Mutational analysis of a nanobody designed against Diabrotica thioredoxin

The target was thioredoxin from Diabrotica, represented by this sequence: MLIEIENKADLQNRLKEAGDSLVILEFIASWCGPCKMIGPKVEQLAKRFQDILFFRIDVDEFEDISLQYEVTSMPTFVFMQNNETLETLIGANSEKLVQAVNTYYSLSD

The starting nanobody, numbered sequentially like the target, was: EVQLVESGGGLVQTGDSLRLSCAASGSITRILIMAWFRQAPGKQRELVARVTDGGSLKYADFAKVRFTISRDTAKQTVYLQMSSLRPEDTAVYYCAVVYNAALYWGQGTQVTVSS

A model of the two together, with the target as the first chain:
Amino acid sequence: MLIEIENKADLQNRLKEAGDSLVILEFIASWCGPCKMIGPKVEQLAKRFQDILFFRIDVDEFEDISLQYEVTSMPTFVFMQNNETLETLIGANSEKLVQAVNTYYSLSD
Amino acid sequence: EVQLVESGGGLVQTGDSLRLSCAASGSITRILIMAWFRQAPGKQRELVARVTDGGSLKYADFAKVRFTISRDTAKQTVYLQMSSLRPEDTAVYYCAVVYNAALYWGQGTQVTVSS
Repeated sequence: MLIEIENKADLQNRLKEAGDSLVILEFIASWCGPCKMIGPKVEQLAKRFQDILFFRIDVDEFEDISLQYEVTSMPTFVFMQNNETLETLIGANSEKLVQAVNTYYSLSD
Repeated sequence: EVQLVESGGGLVQTGDSLRLSCAASGSITRILIMAWFRQAPGKQRELVARVTDGGSLKYADFAKVRFTISRDTAKQTVYLQMSSLRPEDTAVYYCAVVYNAALYWGQGTQVTVSS
């Protein structure tokens, strides 16, 4: 399921509501070419893995969130579960993203 | 490259305990998750338990009460303490680790629980 985050409070509430679910934070910007290239794959993964929560965060609109997660380039994917960061993937590598999603889905029951 | 060697399996009786061990070689400080899976004859491989680098634990429902996962970061080793074993626990138990976003698997160790 893909959700566009509206602000920091929205993110905090959604992380609280996620419980044990696998969460993937996707940091993007509208000017980011690589973000646009990988976008369709992210949407495919979100439809295929309905139990995974994909949170899309626009770094230009939500600078405070981007600073909290120390995002320095886009796209950045932060894999989380139970308020713990499991792994951070930087860049628009579709094959690596799919591999990581499958890996962490296997471990999330 | 990560290599995994499981040990500690064997034939035991209902009610017995076993401790499985799995030693990883490679960059253990970069291994984010260590896990145990099992596969019974004719069944799909299933998660038993996993532990993160930060110590966070997750167990399958069948394992929550009777099994304990732990890791020794200095030895690059993960353990599965199994108690009150039942015939339905009979399976090949596989060690797994997450390295560079991929799962790496051991060869497996057989656990057989007789009635």

All structures and outcomes described here were predicted computationally, and none was tested by experiment.

The first variant changed binder Leu32 to Lys in CDR1, where the leucine had rested against target Glu87. The mutation was predicted to improve binding, and the variant became the parent. Lys32 formed a salt bridge with target Glu84, hydrogen-bonded to the Thr85 backbone and lay against Leu86, while binder Ala101 gained packing against target Glu87. A long, positively charged side chain probably suited this acidic strand better than a hydrophobic one.

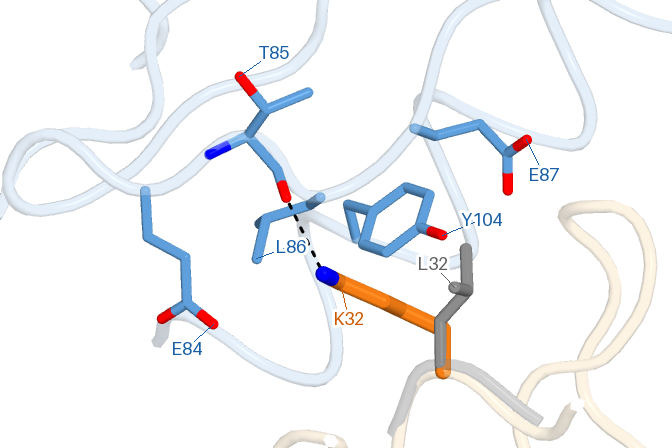
Leu32 to Lys with target Glu84, Thr85, Leu86, Glu87 and Tyr104, showing the old side chain in gray, the new in orange and the target residues in blue. In every panel, a dashed line is a polar contact in that particular model; some don't hold up in repeat predictions, and the text doesn't count them.

Binder Leu103, a CDR3 residue touching target Thr103 in the parent, was mutated to Arg. This was expected to hurt, and the parent was kept. The arginine hydrogen-bonded to target Ser106, which apparently did not repay the lost packing.

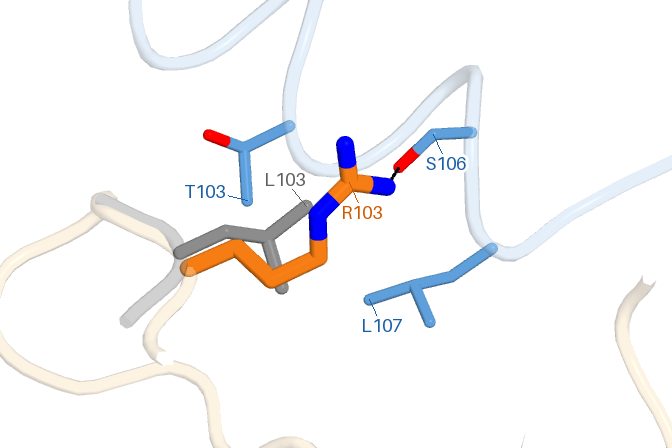
Leu103 to Arg with target Thr103, Ser106 and Leu107.

In CDR2, Gly54 to Leu replaced a binder residue that only grazed target Glu84. The change was predicted to be advantageous and was carried forward alongside Lys32. Leu54 settled against Glu84, probably covering nonpolar parts of the glutamate that glycine could not reach.

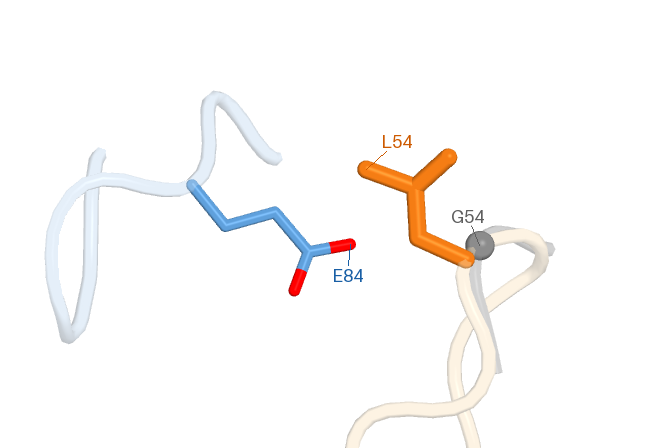
Gly54 to Leu with target Glu84.

Binder Ala101 in CDR3 lay against target Glu87 and Ala100, and its backbone hydrogen-bonded to target Thr103. Mutating Ala101 to Asn was predicted to be highly damaging, so alanine stayed. The nanobody shifted, bringing Asn101 against target Thr85. Binder Arg50 gained a salt bridge to target Asp109, but binder Lys32 lost its bond to the Thr85 backbone and Ile33 left target Tyr104. The larger side chain may not have fitted the space alanine occupied.

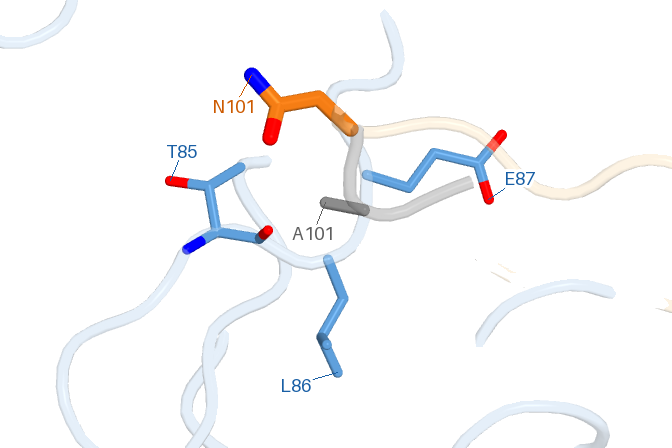
Ala101 to Asn with target Thr85, Leu86 and Glu87, the parent superimposed on the variant's pose.

The mutation Arg50 to Ile altered a binder CDR2 residue that hydrogen-bonded to target Gln81. It was predicted to impair binding severely and was dropped. The variant could not be placed reliably on the target, leaving no contacts to interpret, although an isoleucine side chain could not have supplied that hydrogen bond.

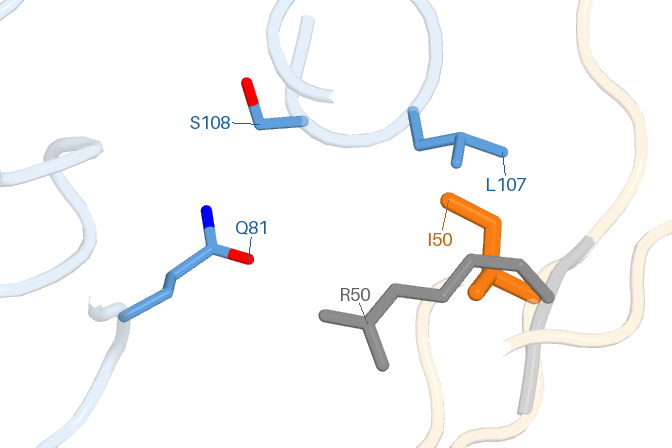
Arg50 to Ile, superimposed on the parent's pose, with target Gln81, Leu107 and Ser108.

Binder Leu54, which leaned on target Glu84, was next changed to Met. The substitution was predicted to be harmless but no improvement, and leucine was retained. Methionine covered the same glutamate, although binder Lys58 lost its hydrogen bond to the backbone of target Ser108. Either hydrophobic side chain seemed able to provide the packing at position 54.

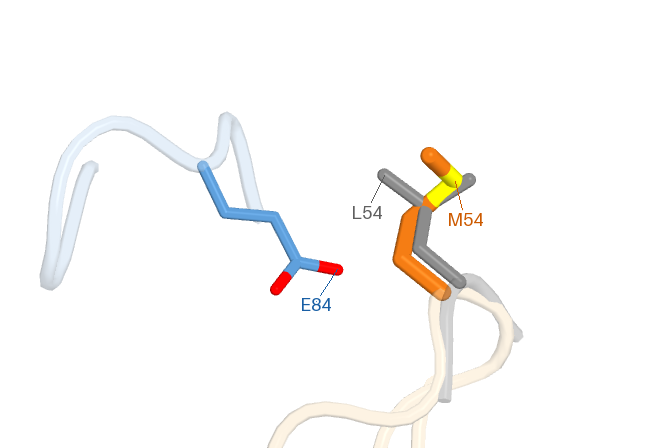
Leu54 to Met with target Glu84.

Another CDR2 variant changed binder Ser56 to Leu, where the serine made only marginal contact with target Glu84. This was predicted to diminish binding and was not adopted. Leu56 packed against Glu84, but that glutamate lost its salt bridge to binder Lys32 and its hydrogen bond to binder Thr52. Lys32 also released the target Thr85 backbone. The added bulk probably disturbed polar interactions worth more than the new packing.

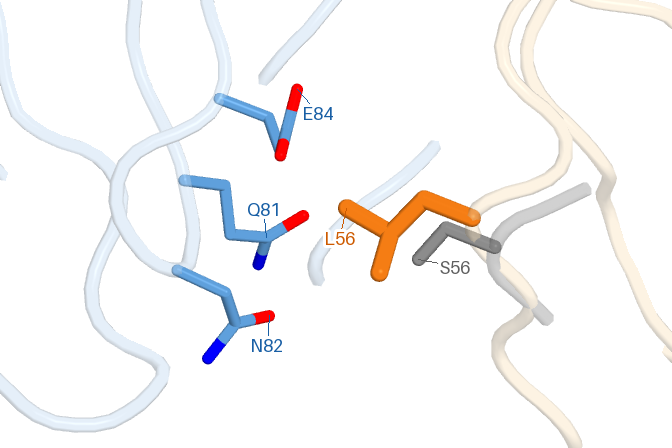
Ser56 to Leu with target Gln81, Asn82 and Glu84.

Ala101 to Arg put a long, basic side chain where the binder's alanine met target Glu87, Ala100 and Thr103. The parent was kept, as the mutation was predicted to be harmful. Arg101 lay against target Thr85 in a shifted complex, with binder Lys32 parted from target Leu86 and binder Ile33 from target Tyr104. No salt bridge to Glu87 appeared, suggesting that fit mattered more here than complementary charge.

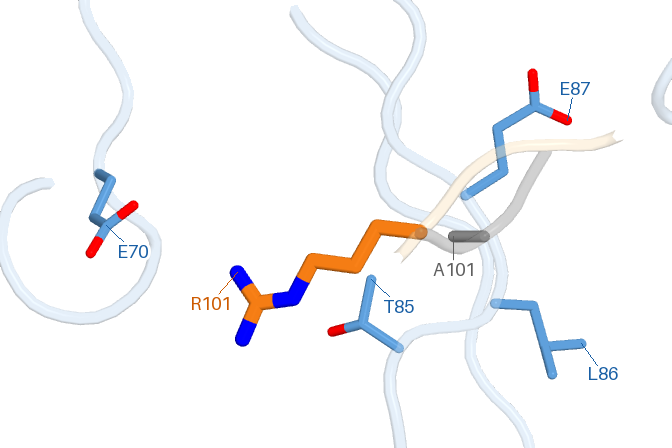
Ala101 to Arg with target Glu70, Thr85, Leu86 and Glu87, the parent superimposed on the variant's pose.

Ala101 to Ser added a hydroxyl to the same binder residue, beside target Glu87 and Ala100. It was predicted to be tolerated, with no clear gain, and the parent was unchanged. Serine preserved the contact with target Ala100 and the backbone bond to Thr103, while hydrogen-bonding to Glu87 and touching Lys96. Its small size probably let the nanobody stay in place.

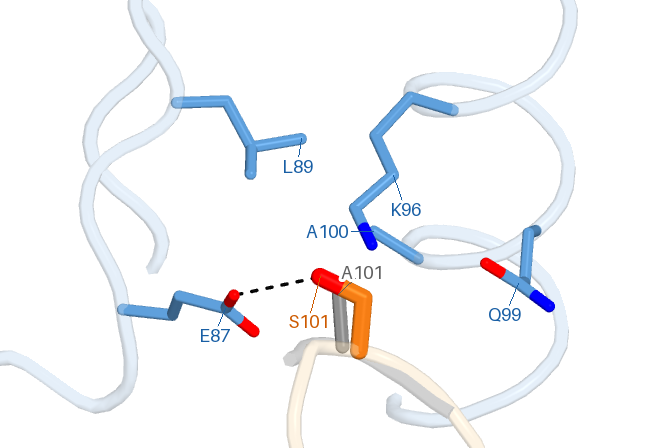
Ala101 to Ser with target Glu87, Leu89, Lys96, Gln99 and Ala100.

Binder Lys58 in CDR2 lay along target Ser108 and hydrogen-bonded to its backbone. Changing Lys58 to Glu was expected to hurt greatly, and lysine was kept. No dependable arrangement of the complex emerged, so the cause remained uncertain. A glutamate side chain cannot ordinarily donate a hydrogen bond, and its charge may also have been unwelcome near target Asp109.

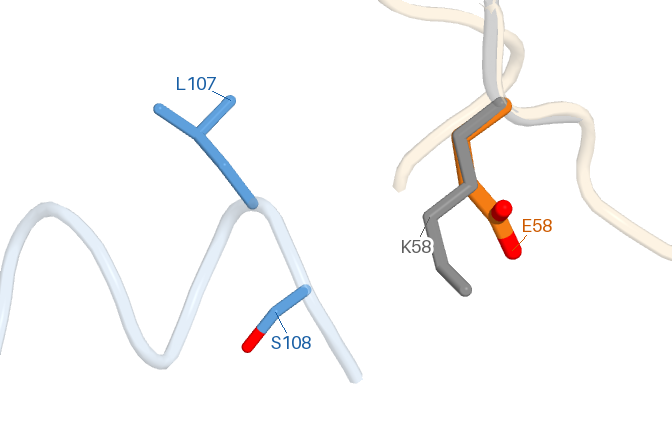
Lys58 to Glu, superimposed on the parent's pose, with target Leu107 and Ser108.

Lys32 to Leu restored the binder's starting residue where lysine engaged target Glu84, Thr85 and Leu86. The reversion was predicted to diminish binding sharply and was discarded. Leucine returned to target Glu87, and binder Thr52 and Leu54 no longer packed against Glu84. Binder Asp53 also ceased to sit near that like-charged glutamate, but any relief was evidently insufficient. Lys32 may therefore have helped to hold Glu84 against CDR2.

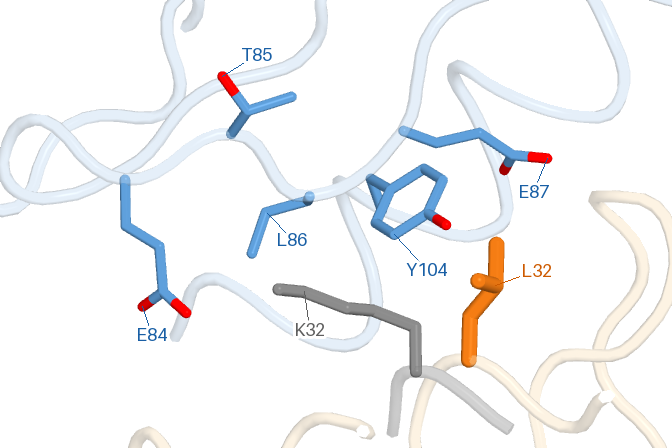
Lys32 to Leu with target Glu84, Thr85, Leu86, Glu87 and Tyr104.

In CDR3, binder Asn100, whose backbone hydrogen-bonded to target Lys96, was mutated to Arg. This was predicted to be very harmful, and asparagine stayed. The nanobody adopted a different pose, in which Arg100 had no consistent partner on the target. Since the original bond came from the backbone, the contacts did not explain why the side chain mattered so much.

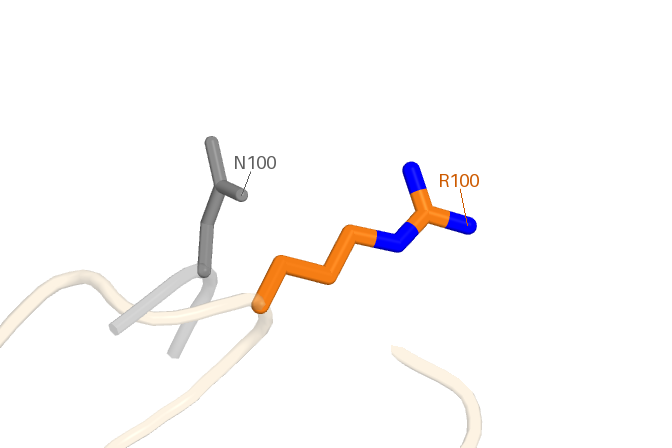
Asn100 to Arg, the parent superimposed on the variant's pose, with no target residue near enough to be drawn.

Ala101 to Lys placed a flexible amine-bearing side chain at the binder's contact with target Glu87, Ala100 and Thr103. It was predicted to impair binding markedly and was not carried forward. As with asparagine and arginine, the nanobody moved, the new residue met target Thr85, and binder Lys32 and Ile33 lost interactions. The shared pattern suggested that the parent's pose had room only for a small residue here.

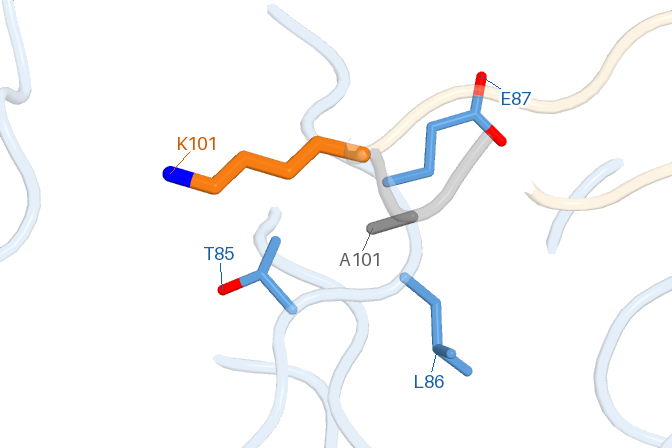
Ala101 to Lys with target Thr85, Leu86 and Glu87, the parent superimposed on the variant's pose.

Binder Ala35 in CDR1, which just brushed target Leu107, was changed to Ile. The mutation was predicted to be severely damaging, leaving the parent in place. Ile35 packed against Leu107, but binder Ile33 lost its own contact with that leucine, and Lys32 lost its bonds to target Glu84 and Thr85. The branched side chain probably crowded a surface that was already well fitted.

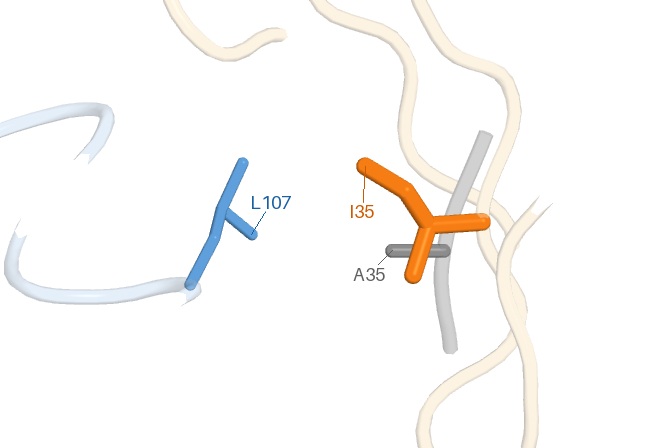
Ala35 to Ile with target Leu107.

Ser56 to Gly removed the binder side chain at the fringe of target Glu84. This was expected to make little difference, and serine was retained. Glycine likewise scarcely reached Glu84, while binder Phe37 in the framework gained a contact with target Ser106. The serine hydroxyl thus appeared to contribute little in this parent.

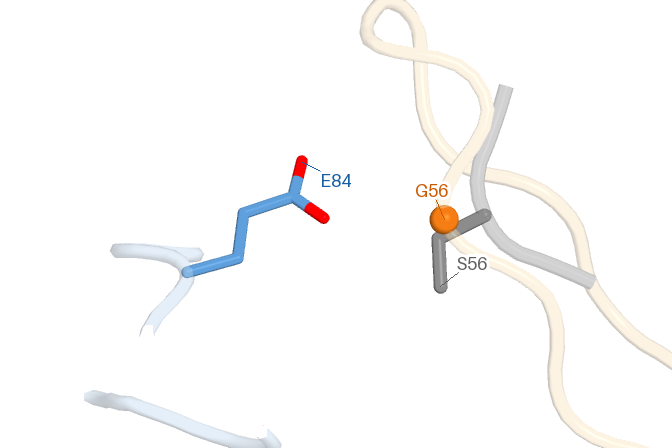
Ser56 to Gly with target Glu84.

Ser56 to Tyr introduced an aromatic ring where the binder's serine lightly touched target Glu84. It was predicted to impair binding greatly and was set aside. Tyr56 lay against Glu84, which lost both its salt bridge to binder Lys32 and its packing with binder Leu54. A contact gained between binder Leu103 and target Thr103 did not compensate. Like leucine at this position, tyrosine seemed to compete with the glutamate's existing partners.

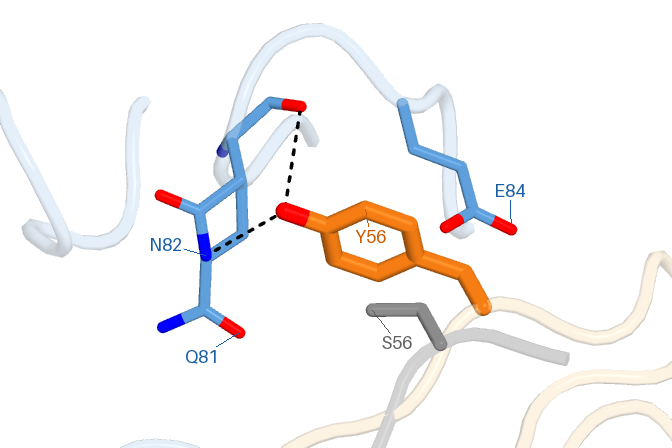
Ser56 to Tyr with target Gln81, Asn82 and Glu84.

The best design overall combined Leu32 to Lys with Gly54 to Leu. Together these were predicted to boost binding greatly over the starting nanobody, with moderate confidence in the modelled interface. Its sequence was: EVQLVESGGGLVQTGDSLRLSCAASGSITRIKIMAWFRQAPGKQRELVARVTDLGSLKYADFAKVRFTISRDTAKQTVYLQMSSLRPEDTAVYYCAVVYNAALYWGQGTQVTVSS

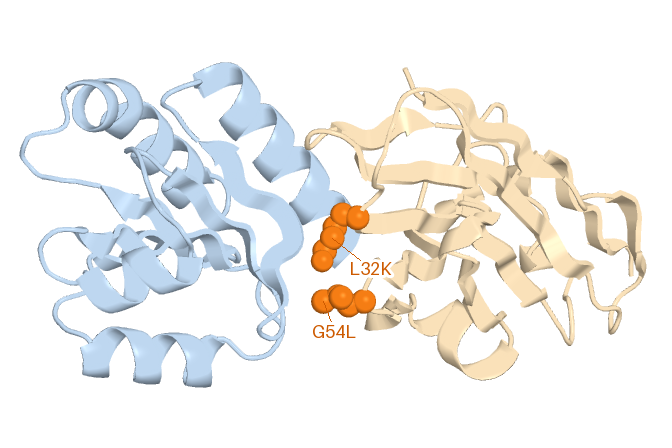
The final complex, with the target in pale blue, the binder in pale orange and the mutated side chains, Lys32 and Leu54, as orange spheres.

Taken together, the predictions favored a binder organized around target Glu84. That meant a long, positive side chain at binder position 32, a hydrogen-bonding threonine at 52 and a hydrophobic residue such as Leu or Met at 54. They also favored keeping binder Arg50 and Lys58 as hydrogen-bond donors to target Gln81 and the Ser108 backbone, along with Asn100 and Leu103 in CDR3, although each was compared with only one alternative. On the target's terminal helix, Thr103, Tyr104 and Leu107 were covered by binder Ile33, Phe37, Leu47 and Val98, hydrophobic residues that were never varied.

The predictions disfavored added bulk at binder positions 35, 56 and 101, preferring Ala to Ile at 35, Ser or Gly at 56, and Ala or Ser at 101. Larger residues at these sites made contacts of their own, but each came at the expense of the modelled interactions between Lys32 and the target's acidic strand.